# Nanobody variants against a Streptomyces STAS domain-containing protein

Target, a STAS domain-containing protein from Streptomyces (possibly a single domain of it): METTEPHVLRLPPSVGPADLPRLRTELTALMGRAGPGLPLVCDAADLARPTLAAVDALARLRLTAGRHGRTLVVSGAPPELRALLALTGLTALLGGPPPDTGPTP

Starting binder, a nanobody (VHH): QVQLQESGGGLVQAGGSLRLSCAASGFTFSEGSFGWYRQAPGKEREFVAAILWTGRTLYADSVKGRFTISRDNAKNTVYLQMNSLKPEDTAVYYCAAYDLVGGIDNLYWGQGTQVTVSS

Folding the sequences together gives this model.
């Protein structure tokens, strides 16, 4: 059976607050396997109906990675997830420029 | 070029209602996703609500049940109906638009409209 790449955390089709402890454990295990100079990758291709809970989980995983000096990026984001990440200020997860916080006087 | 113009802000007493409008131009409105945000003095801008091009709506927990986002594609306008307003809702409210056709970095902002909720 083919397994996921050692540098990739695959998100299930739905993600909520109850999944976060398991996802954090998997992310920590990924950090132990992945080279320290490489970004950690979340594969989000299966998020069939992204919710704010899923976006919040990604934001929290990003913070977890950051506490360990690692960068988290998302791969395979479906169009609705890309829109939600943009609209919630999390486009940095897509590897783009820092989120635009809007007009500042 | 994309332009967003908010309107409908003002002074209202606690428990009251306001409806904000965001008129959009410069892209295919029906393909756009829109958000409302707010920023109180001394605080970071926070997400309030979004409506995706698919019609899905999403709300911050702090406004769920009180605020409703909607869109009217015939008028190229997004609305935020705000009911049961609290003093904590006082902020400048901004409309933003995300246009997938324009690429991943195309988040456009309006100039904001002030909402003040008095006790």
């Amino acid at each position: 059976m083919e397994t996921t790449e050692p540098h990739v955390l695959r998100l299930p089709p739905s993600v909520g607050p109850a999944d976060l402890p398991r996802l954090r454990t998997e992310l920590t295990a990924l950090m132990g396997r992945a080279g320290p100079g490489l970004p950690l990758v979340c594969d989000a291709a299966d998020l069939a109906r992204p919710t704010l809970a899923a976006v919040d989980a990604l934001a929290r995983l990003r913070l977890t990675a950051g506490r360990h000096g690692r960068t988290l990026v998302v791969s395979g984001a479906p169009p609705e997830l890309r829109a939600l990440l943009a609209l919630t200020g999390l486009t940095a997860l897509l590897g783009g420029p820092p989120p635009d916080t809007g007009p500042t006087p | 070029q994309v332009q967003l113009q908010e309107s409908g802000g003002g002074l209202v007493q606690a428990g009251g209602s306001l409806r904000l409008s965001c008129a959009a131009s410069g892209f295919t409105f029906s393909e756009g996703s829109f958000g409302w945000y707010r920023q109180a003095p001394g605080k970071e801008r926070e997400f309030v609500a979004a409506i995706l091009w698919t019609g899905r709506t999403l709300y911050a927990d702090s406004v769920k049940g009180r605020f409703t986002i909607s869109r009217d594609n015939a008028k190229n306008t997004v609305y935020l109906q705000m009911n049961s307003l609290k003093p904590e809702d006082t902020a400048v409210y901004y409309c933003a638009a995300y246009d997938l056709v324009g690429g991943i970095d195309n988040l456009y902002w309006g100039q904001g409209t002030q909402v003040t909720v008095s006790s």

## The site

The site is largely helical. The target's Pro79, Ala83, Leu84, Ala86 and Leu87 form a nonpolar surface together with its Leu52, accompanied by the charged Glu80 and Arg82 and by loops around Pro50 and Pro103.

In the starting binder, CDR2 gathers around target Glu80 and reaches target Leu52 and Leu84, while Tyr98 of CDR3 lies against the helix. Framework residues meet target Leu52, Leu87, Thr88 and the loop from Asp100 to Pro103. Numbering is sequential along each chain and follows no antibody scheme. All structures and binding effects here come from computation, not from measurement.

## CDR2 and CDR3 on the nonpolar surface

The first trial, L58V+Y98P, gives a poorer predicted binder than the start. Beforehand, binder Leu58 rests on target Thr51, Leu52 and Leu84, and binder Tyr98 covers target Arg82, Ala83, Ala86 and Leu87. The variant cannot be placed reliably, so its contacts are unknown. Valine has less reach, and proline removes the aromatic ring while restricting the backbone, so either could be responsible. The start remains the running best.

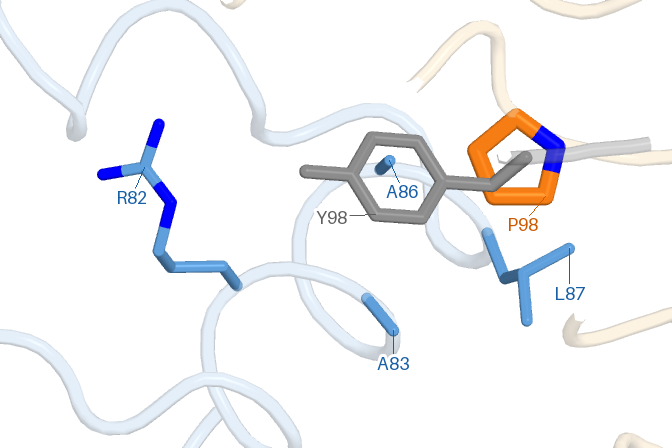
Y98P beside target Arg82, Ala83, Ala86 and Leu87, with the old side chain in gray, the new one in orange and target residues in blue. Only one of the repeated predictions is pictured each time, with dashes for its possible hydrogen bonds; the text follows the consensus of the predictions, so the two can differ.

Y59F is about level with the start by the score and is not kept. This CDR2 position only grazes target Leu52, with or without its hydroxyl. Elsewhere, binder Tyr37 gains hydrogen bonds to the backbone of target Thr88 and Gly89, and binder Leu107 meets target Ala86, but these bring no clear advantage.

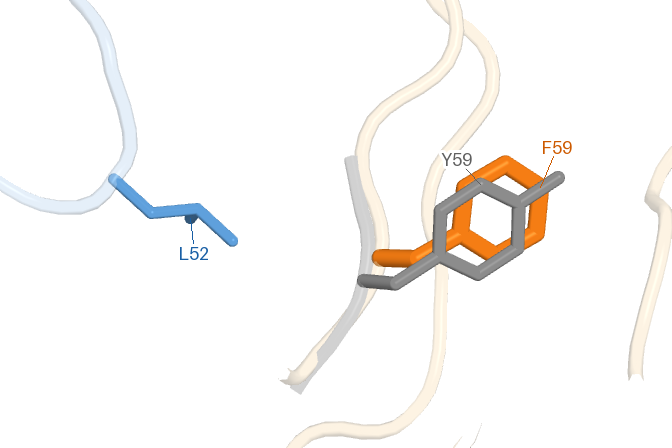
Y59F next to target Leu52.

With L100D, the modelled interface improves, and the variant becomes the running best. Leu100 in CDR3 only brushes target Pro79 and Arg82, and the aspartate has no lasting target contact. The gains lie elsewhere: binder Tyr37 packs against target Thr88 and hydrogen-bonds to the backbone of Gly89, while binder Asp105 reaches target Leu94. A polar residue may suit this little-buried position and let the loop settle differently.

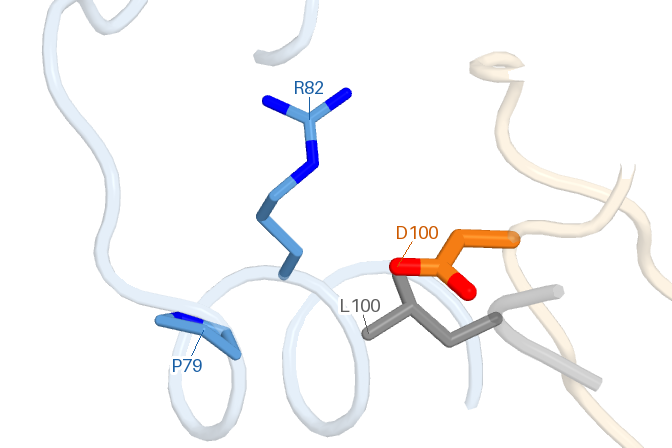
L100D near target Pro79 and Arg82.

Y98I is a far poorer predicted binder and is dropped. The binder's tyrosine spans the target helix from Arg82 to Leu87, whereas the isoleucine variant finds no dependable pose. A broad ring probably covers the small side chains of target Ala83 and Ala86 in a way that a shorter, branched group cannot.

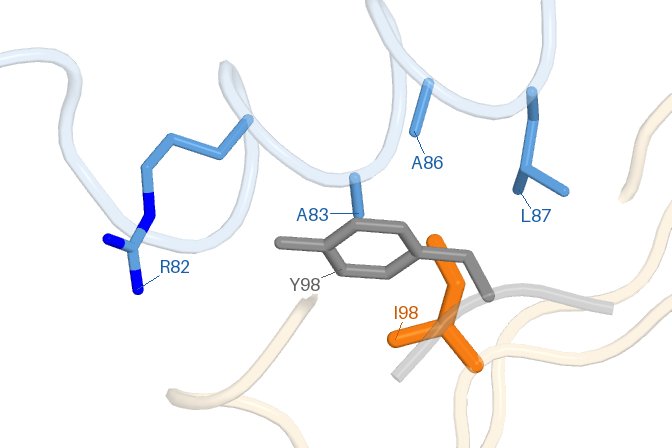
Y98I against target Arg82, Ala83, Ala86 and Leu87.

The modelled interface deteriorates sharply with D105T, so Asp105 stays. This CDR3 aspartate forms a salt bridge with target Arg82 and leans on target Leu94. Threonine only skims these residues and target Ala86 and Thr91. Other contacts go too, including binder Tyr37 with target Gly89 and binder Leu52 with target Leu84. The charge pair appears to help seat the wider interface.

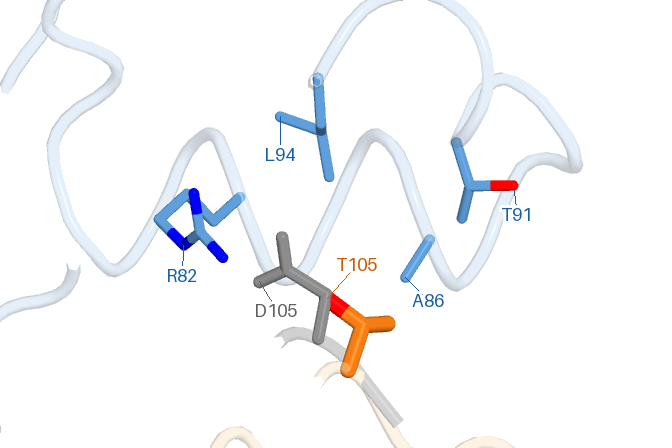
D105T among target Arg82, Ala86, Thr91 and Leu94.

## The CDRs along the helix from Pro79 to Leu87

G35D+L107R is far inferior by the score and is set aside. In the running best, Gly35 of CDR1 lightly touches target Leu87, and Leu107 of CDR3 sits on target Ala86. No trustworthy arrangement emerges for the variant. Both replacements bring charge to nonpolar surface, where shedding water would be costly, but their effects cannot be separated.

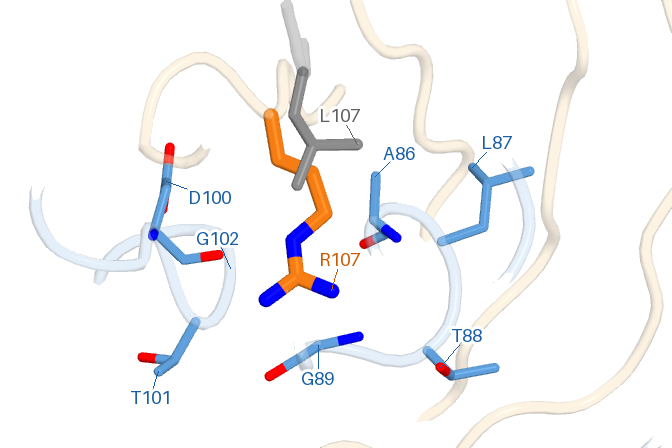
L107R, overlaid on the earlier design's pose, near target Ala86 to Gly89 and Asp100 to Gly102.

S33I also makes a much poorer predicted binder, and the serine is retained. Ser33 of CDR1 lies just within reach of target Ala83 and Leu87, and with isoleucine there the binder's placement becomes uncertain. Although the neighbouring surface is nonpolar, there may be too little room for a bulky, branched side chain.

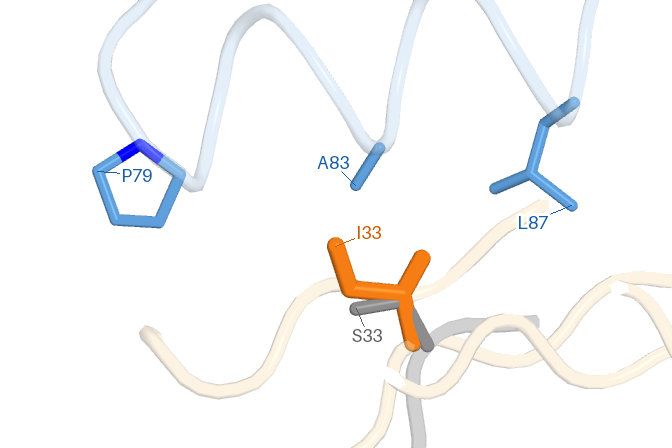
S33I facing target Pro79, Ala83 and Leu87.

Under L52A+L107K, the modelled interface deteriorates severely, and neither replacement is kept. The binder's Leu52 normally lies against target Glu80 and Leu84, and its Leu107 against target Ala86. The variant has no reliable pose. Alanine removes packing surface and lysine puts a charge at a nonpolar contact, so either or both may account for the loss.

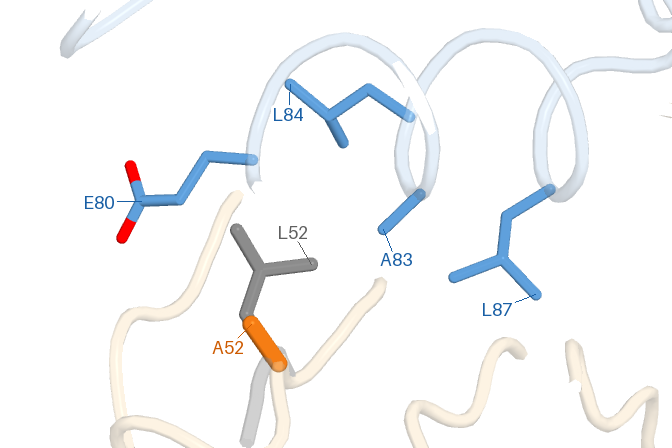
L52A, superposed on the earlier design's pose, with target Glu80, Ala83, Leu84 and Leu87.

F34L+Y98W is greatly inferior by the score, leaving the running best unchanged. Binder Phe34 has only marginal contact with target Leu87, while binder Tyr98 lies across the helix, and the variant cannot be positioned with confidence. Tryptophan may be too wide for the tyrosine's place, or the smaller residue at position 34 may disturb the support for CDR1.

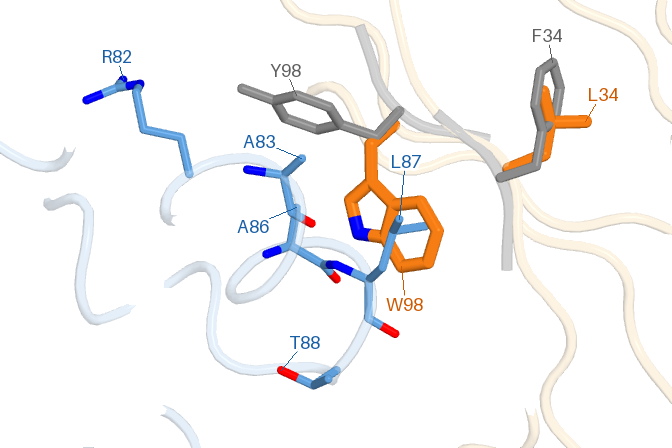
F34L+Y98W, laid onto the earlier design's pose, beside target Arg82, Ala83, Ala86, Leu87 and Thr88.

## The target's leucines and Arg82

L58M+D100N is a better predicted binder and takes over as the running best. Binder Met58 keeps the packing against target Leu52 and Leu84 but gives up Thr51. Binder Asn100 makes a glancing contact with target Arg82, where the aspartate had no steady partner, and binder Asp105 stops packing against target Leu94. These contacts do not readily explain the gain, although it shows that a negative charge at position 100 is not required.

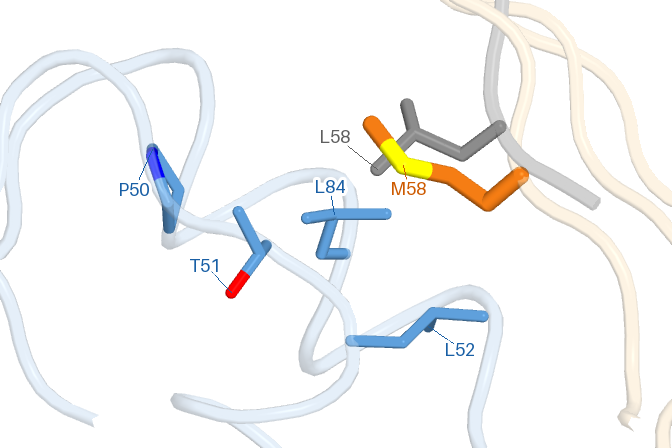
L58M with target Pro50, Thr51, Leu52 and Leu84.

G35A+M58F is superior by the score, and both replacements are carried forward. Binder Ala35 now packs against target Leu87, which glycine hardly reached, and binder Phe58 takes over the contacts with target Leu52 and Leu84. Binder Leu52 loses target Leu84, and binder Leu107 loses target Pro99. The added methyl may fill a small gap, and the ring may cover the leucines better than flexible methionine, but neither can be credited alone.

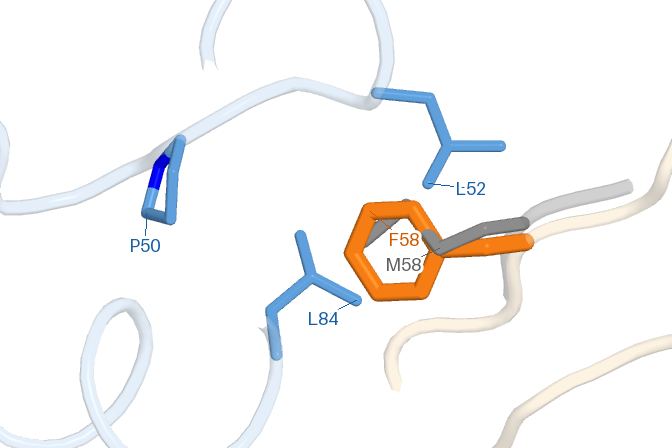
M58F beside target Pro50, Leu52 and Leu84.

F34Y+D105F yields a far poorer predicted binder and is not adopted. Binder position 34 stays at the fringe of target Leu87. Binder Phe105 lies against target Arg82 but cannot form the aspartate's salt bridge. Losing that bridge is the likelier cause, given the result for D105T, though the new hydroxyl at position 34 may contribute.

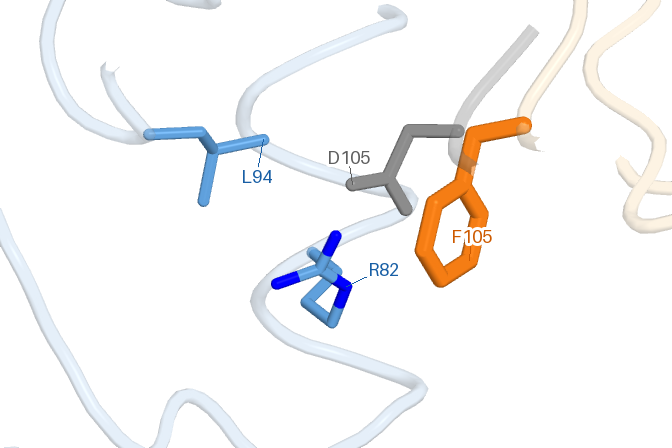
D105F near target Arg82 and Leu94.

With A96W+Y98L, the modelled interface deteriorates greatly, and the running best stands. In CDR3, Trp96 presses on target Ala86 and Leu87, where alanine scarcely met Leu87. Binder Leu98 keeps target Ala83 and Ala86 but loses Arg82 and Leu87. The binder also shifts: CDR2 picks up contacts with target Arg49, Leu84 and Leu87, while binder Ala35 leaves Leu87 and binder Phe47 leaves target Thr88. The new contacts apparently fail to make up for the fit they displace.

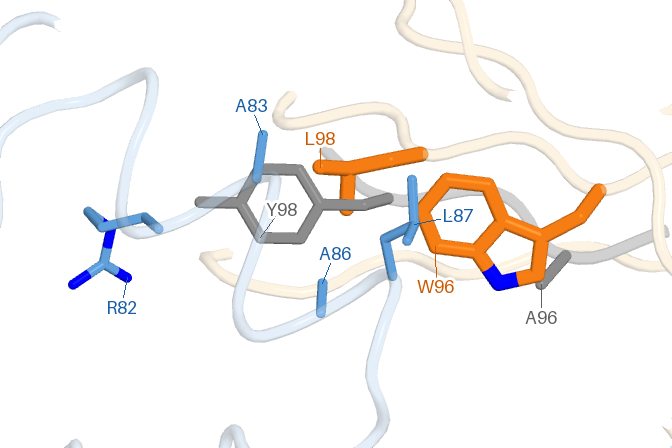
A96W+Y98L against target Arg82, Ala83, Ala86 and Leu87.

S33K is far inferior by the score and is discarded. The light contact of binder Ser33 with target Ala83 and Leu87 gives way to a complex with no well-defined pose. Lysine and isoleucine differ in chemistry, yet both are larger than serine and both fare badly here, which points to limited space.

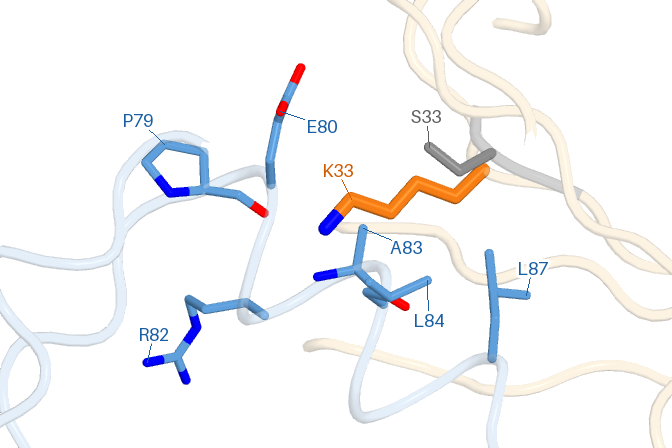
S33K, placed on the earlier design's pose, with target Pro79, Glu80, Arg82, Ala83, Leu84 and Leu87.

## The Pro50 loop and the charged side chains

F58W is a poorer predicted binder, so Phe58 remains. The binder's tryptophan still covers target Leu52 and Leu84, and it adds a hydrogen bond to the backbone of target Pro50. The contacts alone do not explain the decline. The larger ring may fit less comfortably, at a cost that the hydrogen bond does not repay.

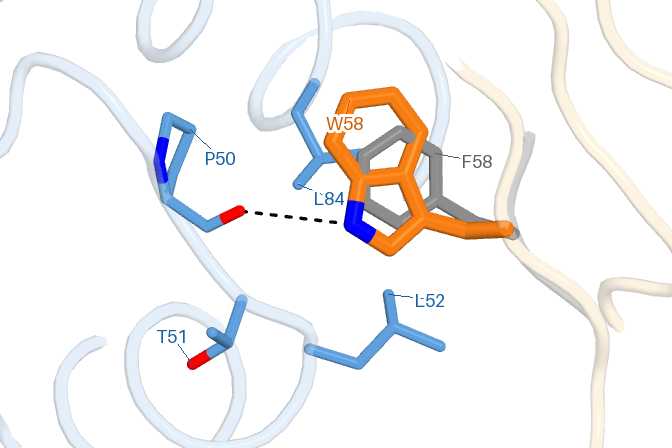
F58W alongside target Pro50, Thr51, Leu52 and Leu84.

The modelled interface deteriorates steeply with F58P+N100I, which is not carried forward. Before the change, binder Phe58 covers target Leu52 and Leu84 and binder Asn100 grazes target Arg82. Afterwards, there is no credible pose. Proline could both remove packing and distort the CDR2 backbone, while isoleucine returns a nonpolar group to a position where aspartate outperformed leucine.

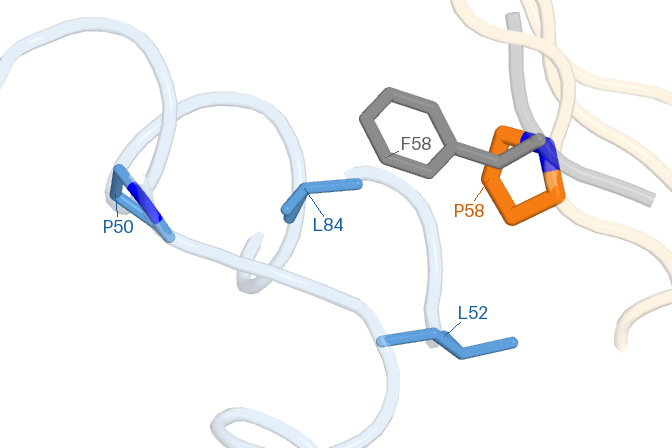
F58P next to target Pro50, Leu52 and Leu84.

F34Y+R56S is inferior by the score, and the running best holds. Binder Arg56 forms a salt bridge with target Glu80, hydrogen-bonds to the backbone of target Pro50 and lies against target Arg49 despite their like charges. Serine offers only a hydrogen bond to Glu80. Position 34 keeps its faint contact with target Leu87, so the arginine's lost reach and charge are a plausible cause, although F34Y is never tested alone.

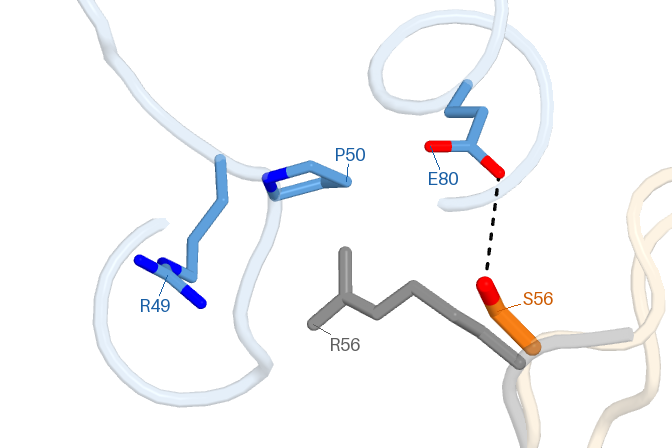
R56S with target Arg49, Pro50 and Glu80.

Y59E+D105Y gives a much poorer predicted binder and is not kept. Binder Glu59, like the tyrosine, hardly engages target Leu52. Binder Tyr105 trades the salt bridge for slight contact with target Arg82 and Thr91. An effect of the new charge at position 59 cannot be excluded, but the result matches the other trials that remove Asp105.

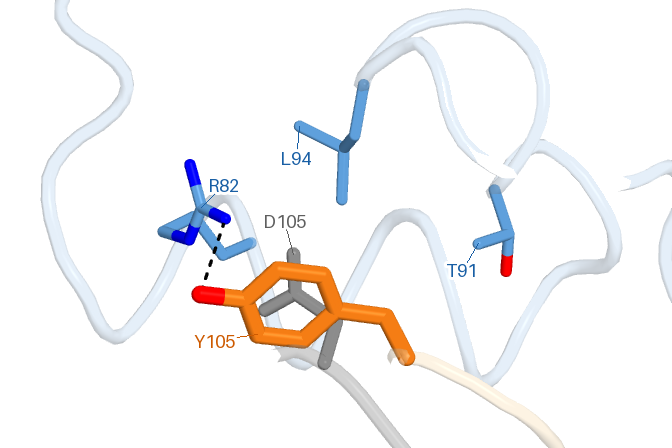
D105Y among target Arg82, Thr91 and Leu94.

## The whole interface

The overall best is the design reached with G35A+M58F. It differs from the start by G35A+L58F+L100N and is a far better predicted binder, with a confidently modelled interface.

Its sequence: QVQLQESGGGLVQAGGSLRLSCAASGFTFSEGSFAWYRQAPGKEREFVAAILWTGRTFYADSVKGRFTISRDNAKNTVYLQMNSLKPEDTAVYYCAAYDNVGGIDNLYWGQGTQVTVSS

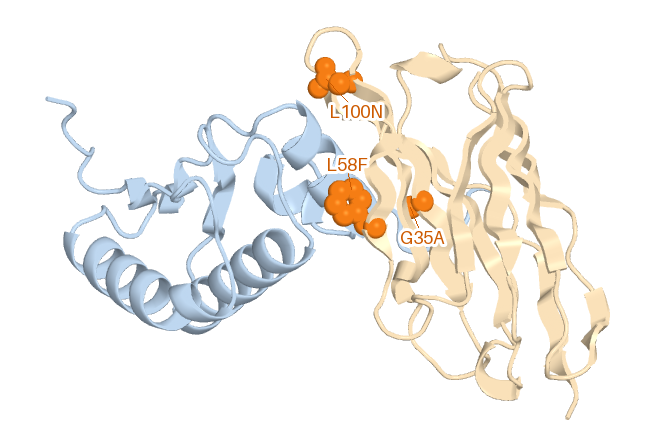
The whole final complex, with the target in pale blue, the binder in pale orange and the side chains that differ from the start as orange spheres.

The predictions favor close, well-sized packing over the target's nonpolar surface. Binder Tyr98 covers the helix from Arg82 to Leu87, and every variant that replaces it does worse, though only isoleucine is tested alone. Phenylalanine at binder position 58, over target Leu52 and Leu84, is favored together with alanine at position 35, against target Leu87. Position 33 appears to need a small side chain, and position 100 appears to prefer a polar one.

The predictions also favor opposite charges at the helix's charged residues: binder Asp105 for target Arg82 and, on less direct evidence, binder Arg56 for target Glu80. The binder's Leu52, Trp53 and Thr54 complete the surroundings of Glu80. Its framework contributes Tyr37 at target Leu87 to Gly89, Phe47 at target Thr88 and Tyr94 at target Pro103, although these framework positions are untested.

The changes to avoid, by these predictions, are bulk at binder position 33, tryptophan at 58, isoleucine at 98 and loss of the carboxylate at 105. Paired replacements also caution against charge at 35 or 107, proline at 58 or 98, and a large ring at 96. An added contact is not enough by itself, since several variants gain one without becoming better predicted binders.